Interviewer: What surface of the target, a cyanobacterial Peptidase S1, does this minibinder cover?

Designer: A patch of strands and loops where aromatic and aliphatic side chains lie beside acidic ones. Structures and outcomes here are computed, not measured: each effect rests on a model's assessment of the interface.

Interviewer: The target is: MHHKVLNQSLILAISVTISGMTTLQVQAQPAPPLFENVTIDRNFSSPLTLRGISGGSVPAQKVAGRTETVNGPCVGFVDTEPDHTLVLKDFFEYLRLQIQSPQDTTIIVRGPGGTWCNDDADGKDPGIGGEWLAGSYDVWVGSFDRDSYYPYILRISKKR

The starting binder, our first incumbent, is: QLNFKEEKKLFNKLDKEEQRLFEDFEEWYEDARKRGINEEERDEKINKYLSQFKDSSSRKIFKELVLLVLEEEQ

Predicted structure:
Amino acid sequence: MHHKVLNQSLILAISVTISGMTTLQVQAQPAPPLFENVTIDRNFSSPLTLRGISGGSVPAQKVAGRTETVNGPCVGFVDTEPDHTLVLKDFFEYLRLQIQSPQDTTIIVRGPGGTWCNDDADGKDPGIGGEWLAGSYDVWVGSFDRDSYYPYILRISKKR
Amino acid sequence: QLNFKEEKKLFNKLDKEEQRLFEDFEEWYEDARKRGINEEERDEKINKYLSQFKDSSSRKIFKELVLLVLEEEQ
């Protein structure tokens, strides 16, 4: 039997690639609750909501490394670990992070370009809007009082 | 379905006393649902449980478990 004639086994190996396939299609499953981490690009379905519970025992200034930012003061109490990590794959000319809660909350964001804090001192829900560099951002959501814990929604929107 | 699987993973990260605290919260919340949920009562109860955690890592896990329970109401 000629060994060259049996190179048809290579043809069968090519057949294996034929069975490779459209079964690698992305499975369209509803995303789990997004209360911890998210990665978005400029085409994300806006608005995006994440859920969390505010508060902790650590003063916001310790996490922020400062007492205020251009977006507002660093006040309230948070956990040591970030409540969310937001990975931006693209530059955003405008993106707004806003906390929705019936209780007094505060927000701290750290990432490319520095640290931003806001506490809605004028009675609005805390929020940080503007230009955002691509990169990884850590987000803390705090309560005004130490060891006070309240459910919130973090809304991430391309609209002002 | 997916929340059930996620809940079990998070629950298993807690120590035994923390697991008992979560089971107490679940039992309380189920009873509260039958009575009609009062948001102030719910938030006060969440506060009471979370303030018992000294370790922020365990508190974070408990926060996530609480959120999964609250979503089941929906």

How would you describe the impact of S57Y with R59F?

Designer: Strongly negative, the prediction says. Binder R59 forms a salt bridge with target D79 and a hydrogen bond to target Y149. Phenylalanine still lies against Y149 but can make neither bond, while Y57 finds no lasting partner and the binder shifts. Losing those polar bonds is the likely cost.

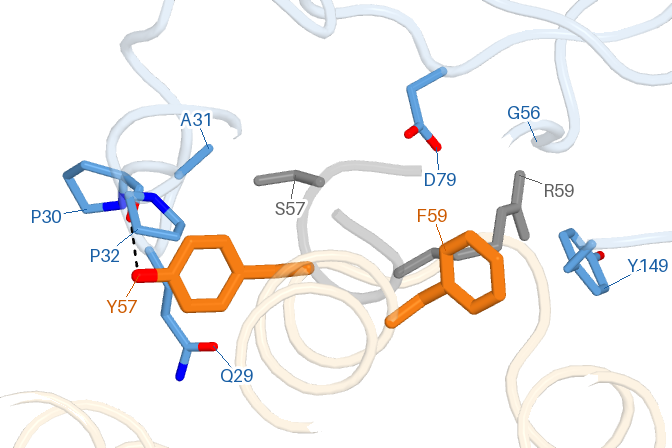
R59F and S57Y near target D79 and Y149, with old side chains gray, new ones orange and target residues blue. Each close-up shows one of several predicted models, with close polar atoms joined by dashes; the text follows the consensus of the predictions, so the two can differ.

Interviewer: How do S51R and S57K change binding?

Designer: They boost predicted binding, making this the incumbent. In the binder's third helix, S51 only grazes the target, whereas arginine reaches the backbone of target D147 with a hydrogen bond and rests against Y149. K57 leans on target E81, and binder S56 gains a bond to T80.

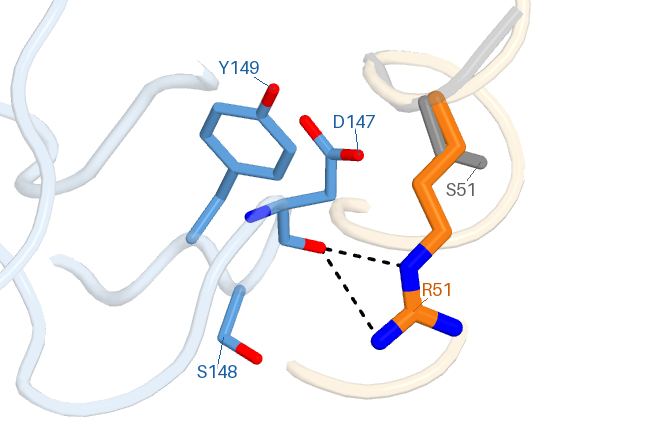
S51R beside target D147, S148 and Y149, with the old binder overlaid on the new pose.

Interviewer: What do F4T, I61T, E64Q and E73Y do to the complex?

Designer: They strengthen it in the model, and all carry forward. Only binder position 64 touches the target, meeting F35 before and after. Glutamine removes a negative charge near target E36, which may help, and binder S56 gains bonds to the backbone of T80 and E81. No single substitution can take the credit.

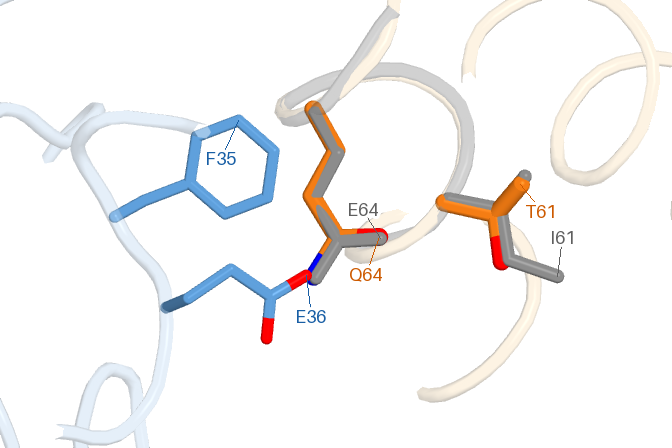
E64Q and I61T, shown with target F35 and E36.

Interviewer: Does a design with E6D, D43E and R59Q keep, gain or lose binding?

Designer: It is expected to lose binding. D6 no longer crowds target E36, and E43 adds a hydrogen bond to target Q103. But Q59, while keeping its bond to Y149, cannot form the D79 salt bridge, and binder S56 loses bonds too. That suggests position 59 needs its charge.

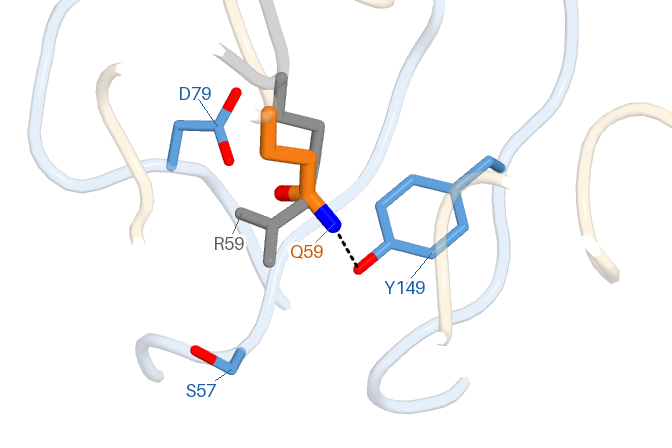
R59Q with target S57, D79 and Y149.

Interviewer: Would E6F, R59N, K60A and K63E bind better or worse than the incumbent?

Designer: Far worse, by prediction. The model cannot place this binder reliably, so its contacts are unknown. In the incumbent, R59 and K63 pair with target D79, and K60 bonds to the backbone of target P82. Stripping those positive charges and adding an acid plausibly repels this acidic loop.

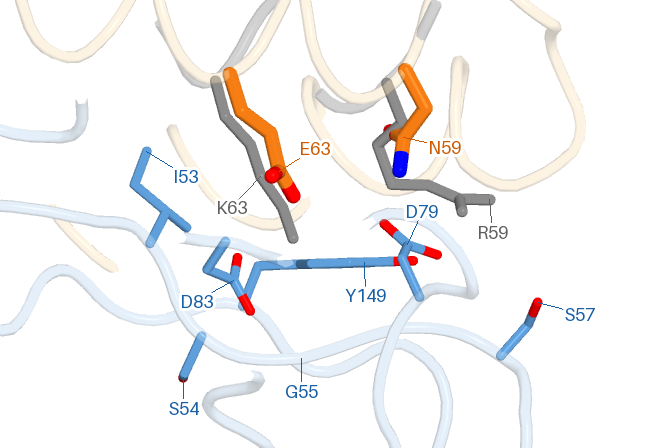
K63E and R59N near target I53, D79, D83 and Y149, with the variant placed on the earlier design's pose.

Interviewer: Do S56K and Q74G tend to improve or spoil binding?

Designer: They are predicted to spoil it. Binder S56 nestles against target D79 and hydrogen-bonds to T80 and E81. Lysine holds none of these contacts, so a small hydroxyl seems to suit this spot better than a long positive chain. G74 gives up only a glancing touch on target R51.

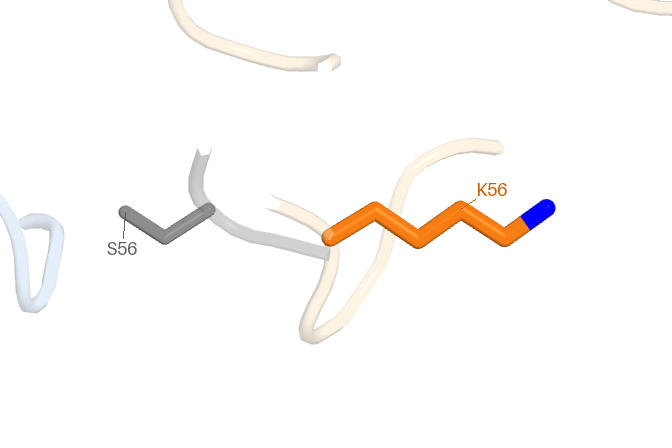
S56K, with the old binder overlaid on the new pose and no target residue near enough to draw.

Interviewer: What is the impact of E6H with E39T?

Designer: Negligible, most likely, in the model. Histidine removes the binder's negative charge beside target E36 but merely brushes that residue and F35. T39 loses a faint contact with target P102. Relieving that repulsion apparently does little here.

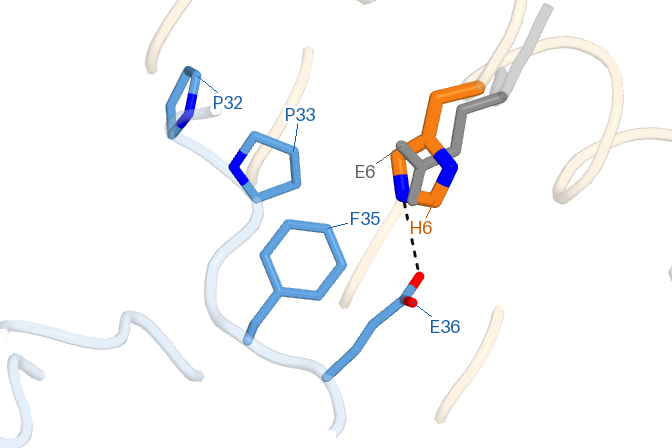
E6H near target P32, P33, F35 and E36.

Interviewer: How do E6Y and N47M change things?

Designer: They leave predicted binding as it is. Y6 settles against target P32 and F35. M47 extends its contact to target Y150 but lacks asparagine's hydrogen bond to the Y149 backbone. The binder shifts and its S56 loses backbone bonds, so gains and losses may cancel.

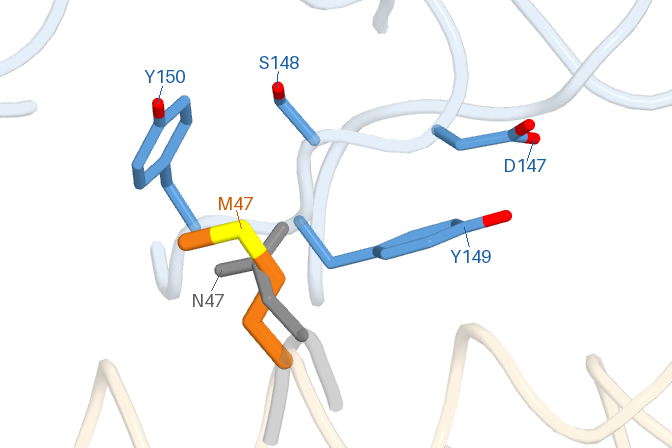
N47M beside target D147, S148, Y149 and Y150.

Interviewer: What do K16E, D43N, Q64K and E71A do to the strength of the complex?

Designer: Nothing notable is predicted. Binder position 16 stays clear of the target, while N43 and K64 keep their predecessors' contacts with target Y150 and F35. A71 trades a salt bridge with target R51 for contact with P33, so that bridge looks dispensable in this combination.

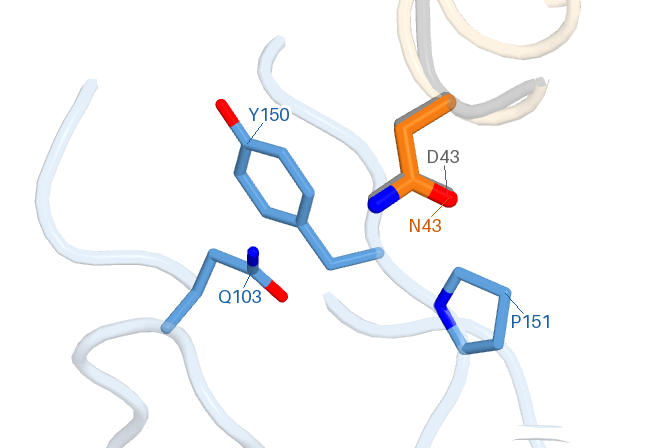
D43N near target Q103, Y150 and P151, with the old binder overlaid on the new pose.

Interviewer: Is binding kept, gained or lost with K5E, E6R and D43N?

Designer: Gained, the model expects, and this becomes the incumbent. In the first helix, R6 replaces an acid near target E36, bonds to the P33 backbone and lies against F35, which binder L10 now meets too. E5 makes no lasting contact and N43 stays on target Y150. Arginine is the plausible contributor, though it is not tested alone.

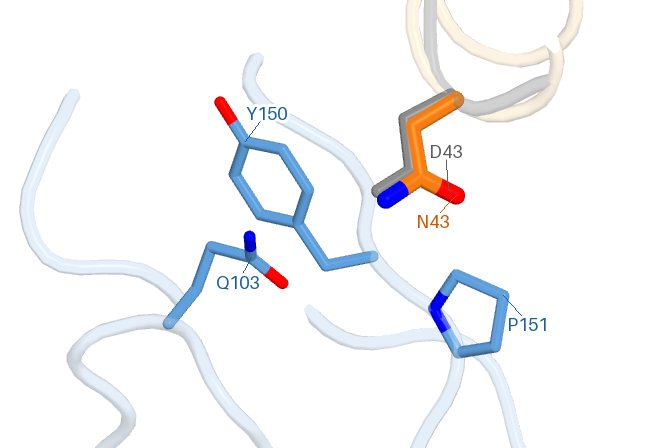
D43N with target Q103, Y150 and P151, the old binder superimposed on the new pose.

Interviewer: If I order E26K with K57S, do I get better or worse binding?

Designer: Neither; the prediction is about the same. K26 loses glutamate's contact with target K4, and serine at 57 skims target E81 just as lysine does. This hints that the earlier gain owes more to S51R than to S57K.

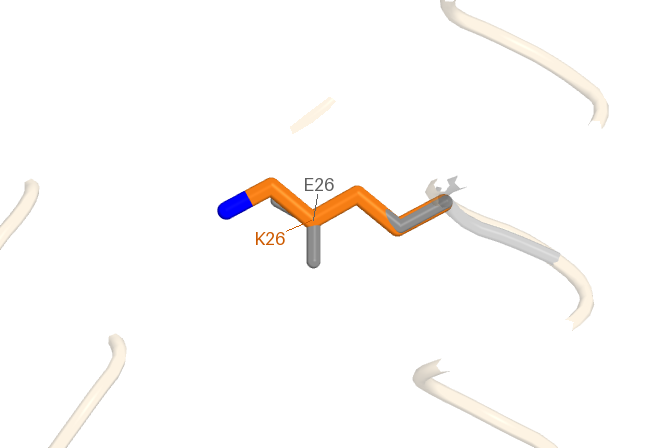
E26K, with the old binder overlaid on the new pose and no target residue within drawing range.

Interviewer: Do F11N, N47F, Q64S and L67V improve or spoil binding?

Designer: They spoil it, according to the model. N11 lets go of target L6, F47 cannot bond to the Y149 backbone, and the shorter V67 keeps target I53 but swaps F35 for L34. S64 also leaves F35, bonding to E36 instead. The binder shifts, and its R51 loses target D147. Poorer coverage of F35 may be part of the cost.

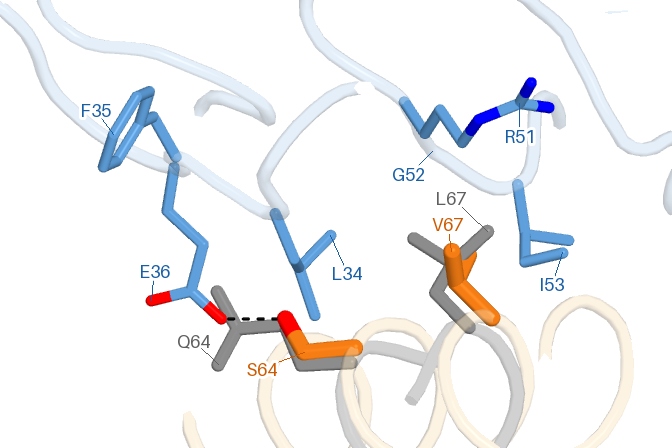
L67V and Q64S among target L34, F35, E36, R51, G52 and I53.

Interviewer: How would you describe the impact of R6Q, E26D, S56T and Y73H?

Designer: Negligible in the prediction. Q6 keeps target F35 without the P33 bond, and D26 and H73 both release target K4, so those links seem optional. T56 retains a small hydroxyl, touching target D79 and bonding to E81. New bonds from binder R59 and Q64 to target S57 and E36 may compensate.

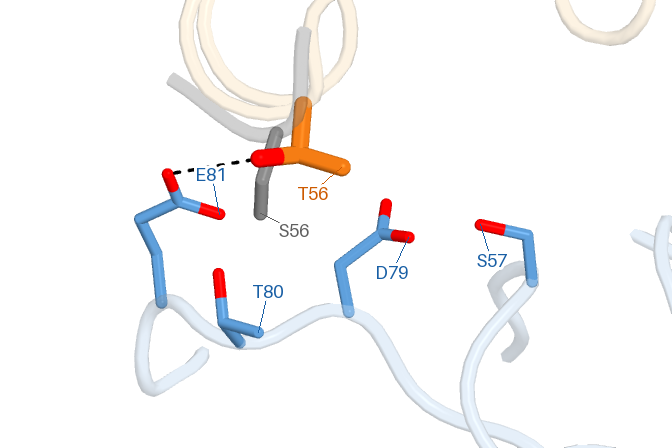
S56T beside target S57, D79, T80 and E81.

Interviewer: How do E23I, R51S, Q64E and E71A change binding?

Designer: They erode the computed binding. S51 cannot reach the backbone of target D147, and E64 puts a negative charge back beside target E36. Both reverse substitutions from improved designs. I23 and A71 also lose target H3 and P33, so the blame cannot be pinned on one.

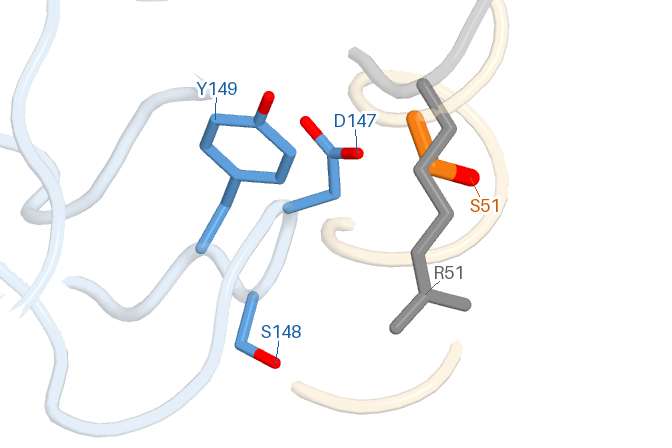
R51S with target D147, S148 and Y149.

Interviewer: What do K57G, V66R and Y73Q do to the complex?

Designer: They weaken it greatly in the model. Binder V66 sits against target I53, a nonpolar match, whereas the long, charged arginine finds no stable contact. Q73 drops the bond to target K4, and G57 still skims E81 but may loosen the helix. The binder shifts, with its L10 and L68 leaving F35. Since other changes at 57 and 73 are tolerated, I suspect V66R most.

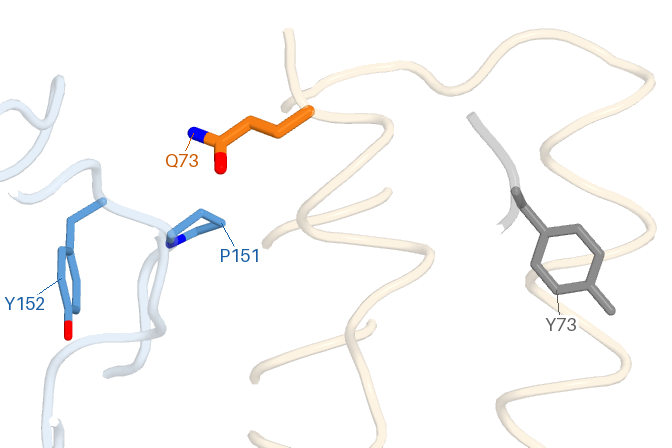
Y73Q near target P151 and Y152, with the old binder overlaid on the new pose.

Interviewer: Would R6F with K63R keep, gain or lose binding?

Designer: Lose it, by the model's estimate. F6 touches target P33 and F35 but cannot make the backbone bond. R63 preserves most of lysine's contacts, yet bridges only to target D79, no longer D83, and binder R59 loses its bond to Y149. Perhaps the broader arginine tip disturbs this tight network.

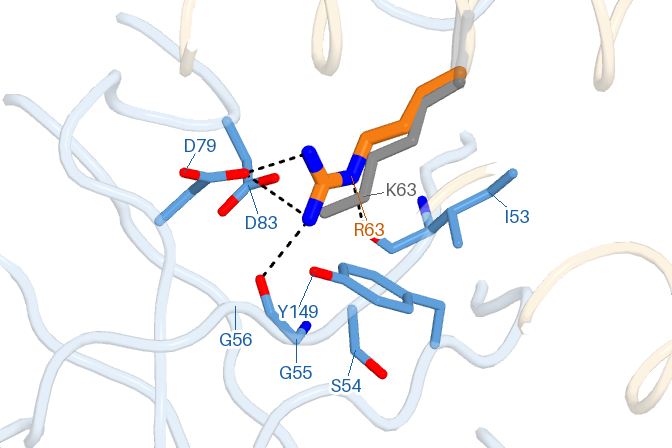
K63R among target I53, G55, D79, D83 and Y149.

Interviewer: Is a design with F22E, R42E, N47A and L68Y better or worse than the incumbent?

Designer: Worse; predicted binding drops. A47 still touches target Y149 but loses the backbone bond and S148, while the bulkier Y68 leaves target F35. Neither E22 nor E42 engages the target, though replacing F22 could unsettle the binder's fold. The pose shifts, and binder S56 loses its backbone bonds.

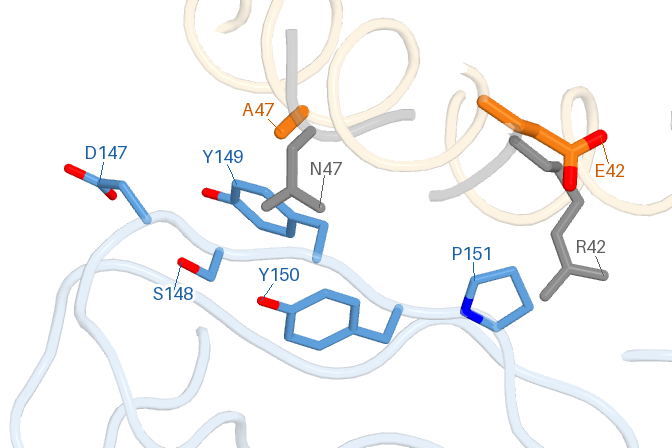
N47A and R42E near target D147, S148, Y149, Y150 and P151.

Interviewer: Which design comes out best overall?

Designer: The one carrying F4T, K5E, E6R, D43N, S51R, S57K, I61T, E64Q and E73Y. It is predicted to bind far better than the start, with a confidently modelled interface.

Its sequence is: QLNTEREKKLFNKLDKEEQRLFEDFEEWYEDARKRGINEEERNEKINKYLRQFKDSKSRKTFKQLVLLVLEEYQ

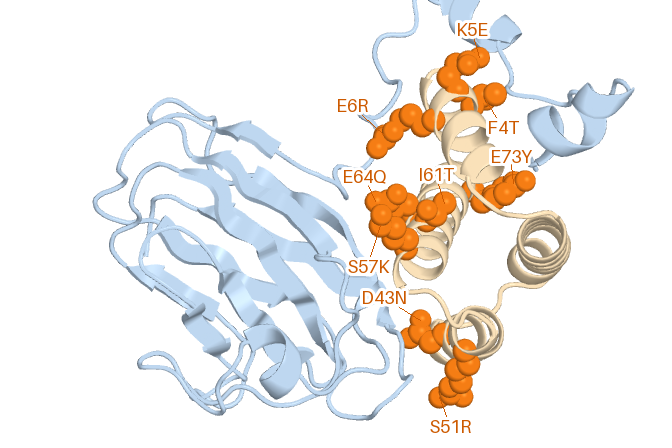
The whole final complex, target pale blue and binder pale orange, with side chains that differ from the start as orange spheres.

Interviewer: So what does this target want from a binder?

Designer: The predictions favor a fourth helix that presents R59 and K63 to target D79, K60 to the neighboring backbone, and a small hydroxyl, serine or threonine, at 56. They favor aliphatic V66 and L67 over target I53, with L67 and L68 covering F35. Along the target's D147 to Y149 loop, they favor arginine at binder 51 and asparagine at 47, where methionine appears tolerable. Near target E36, the best design has arginine or glutamine, at binder 6 and 64 respectively, in place of acids.

Since the substitutions come in groups, these preferences are inferences. The designs predicted to fare worse suggest avoiding an uncharged residue at 59, an acid at 63 or 64, and a long charged chain at 56 or 66. Even arginine for lysine at 63 deserves caution.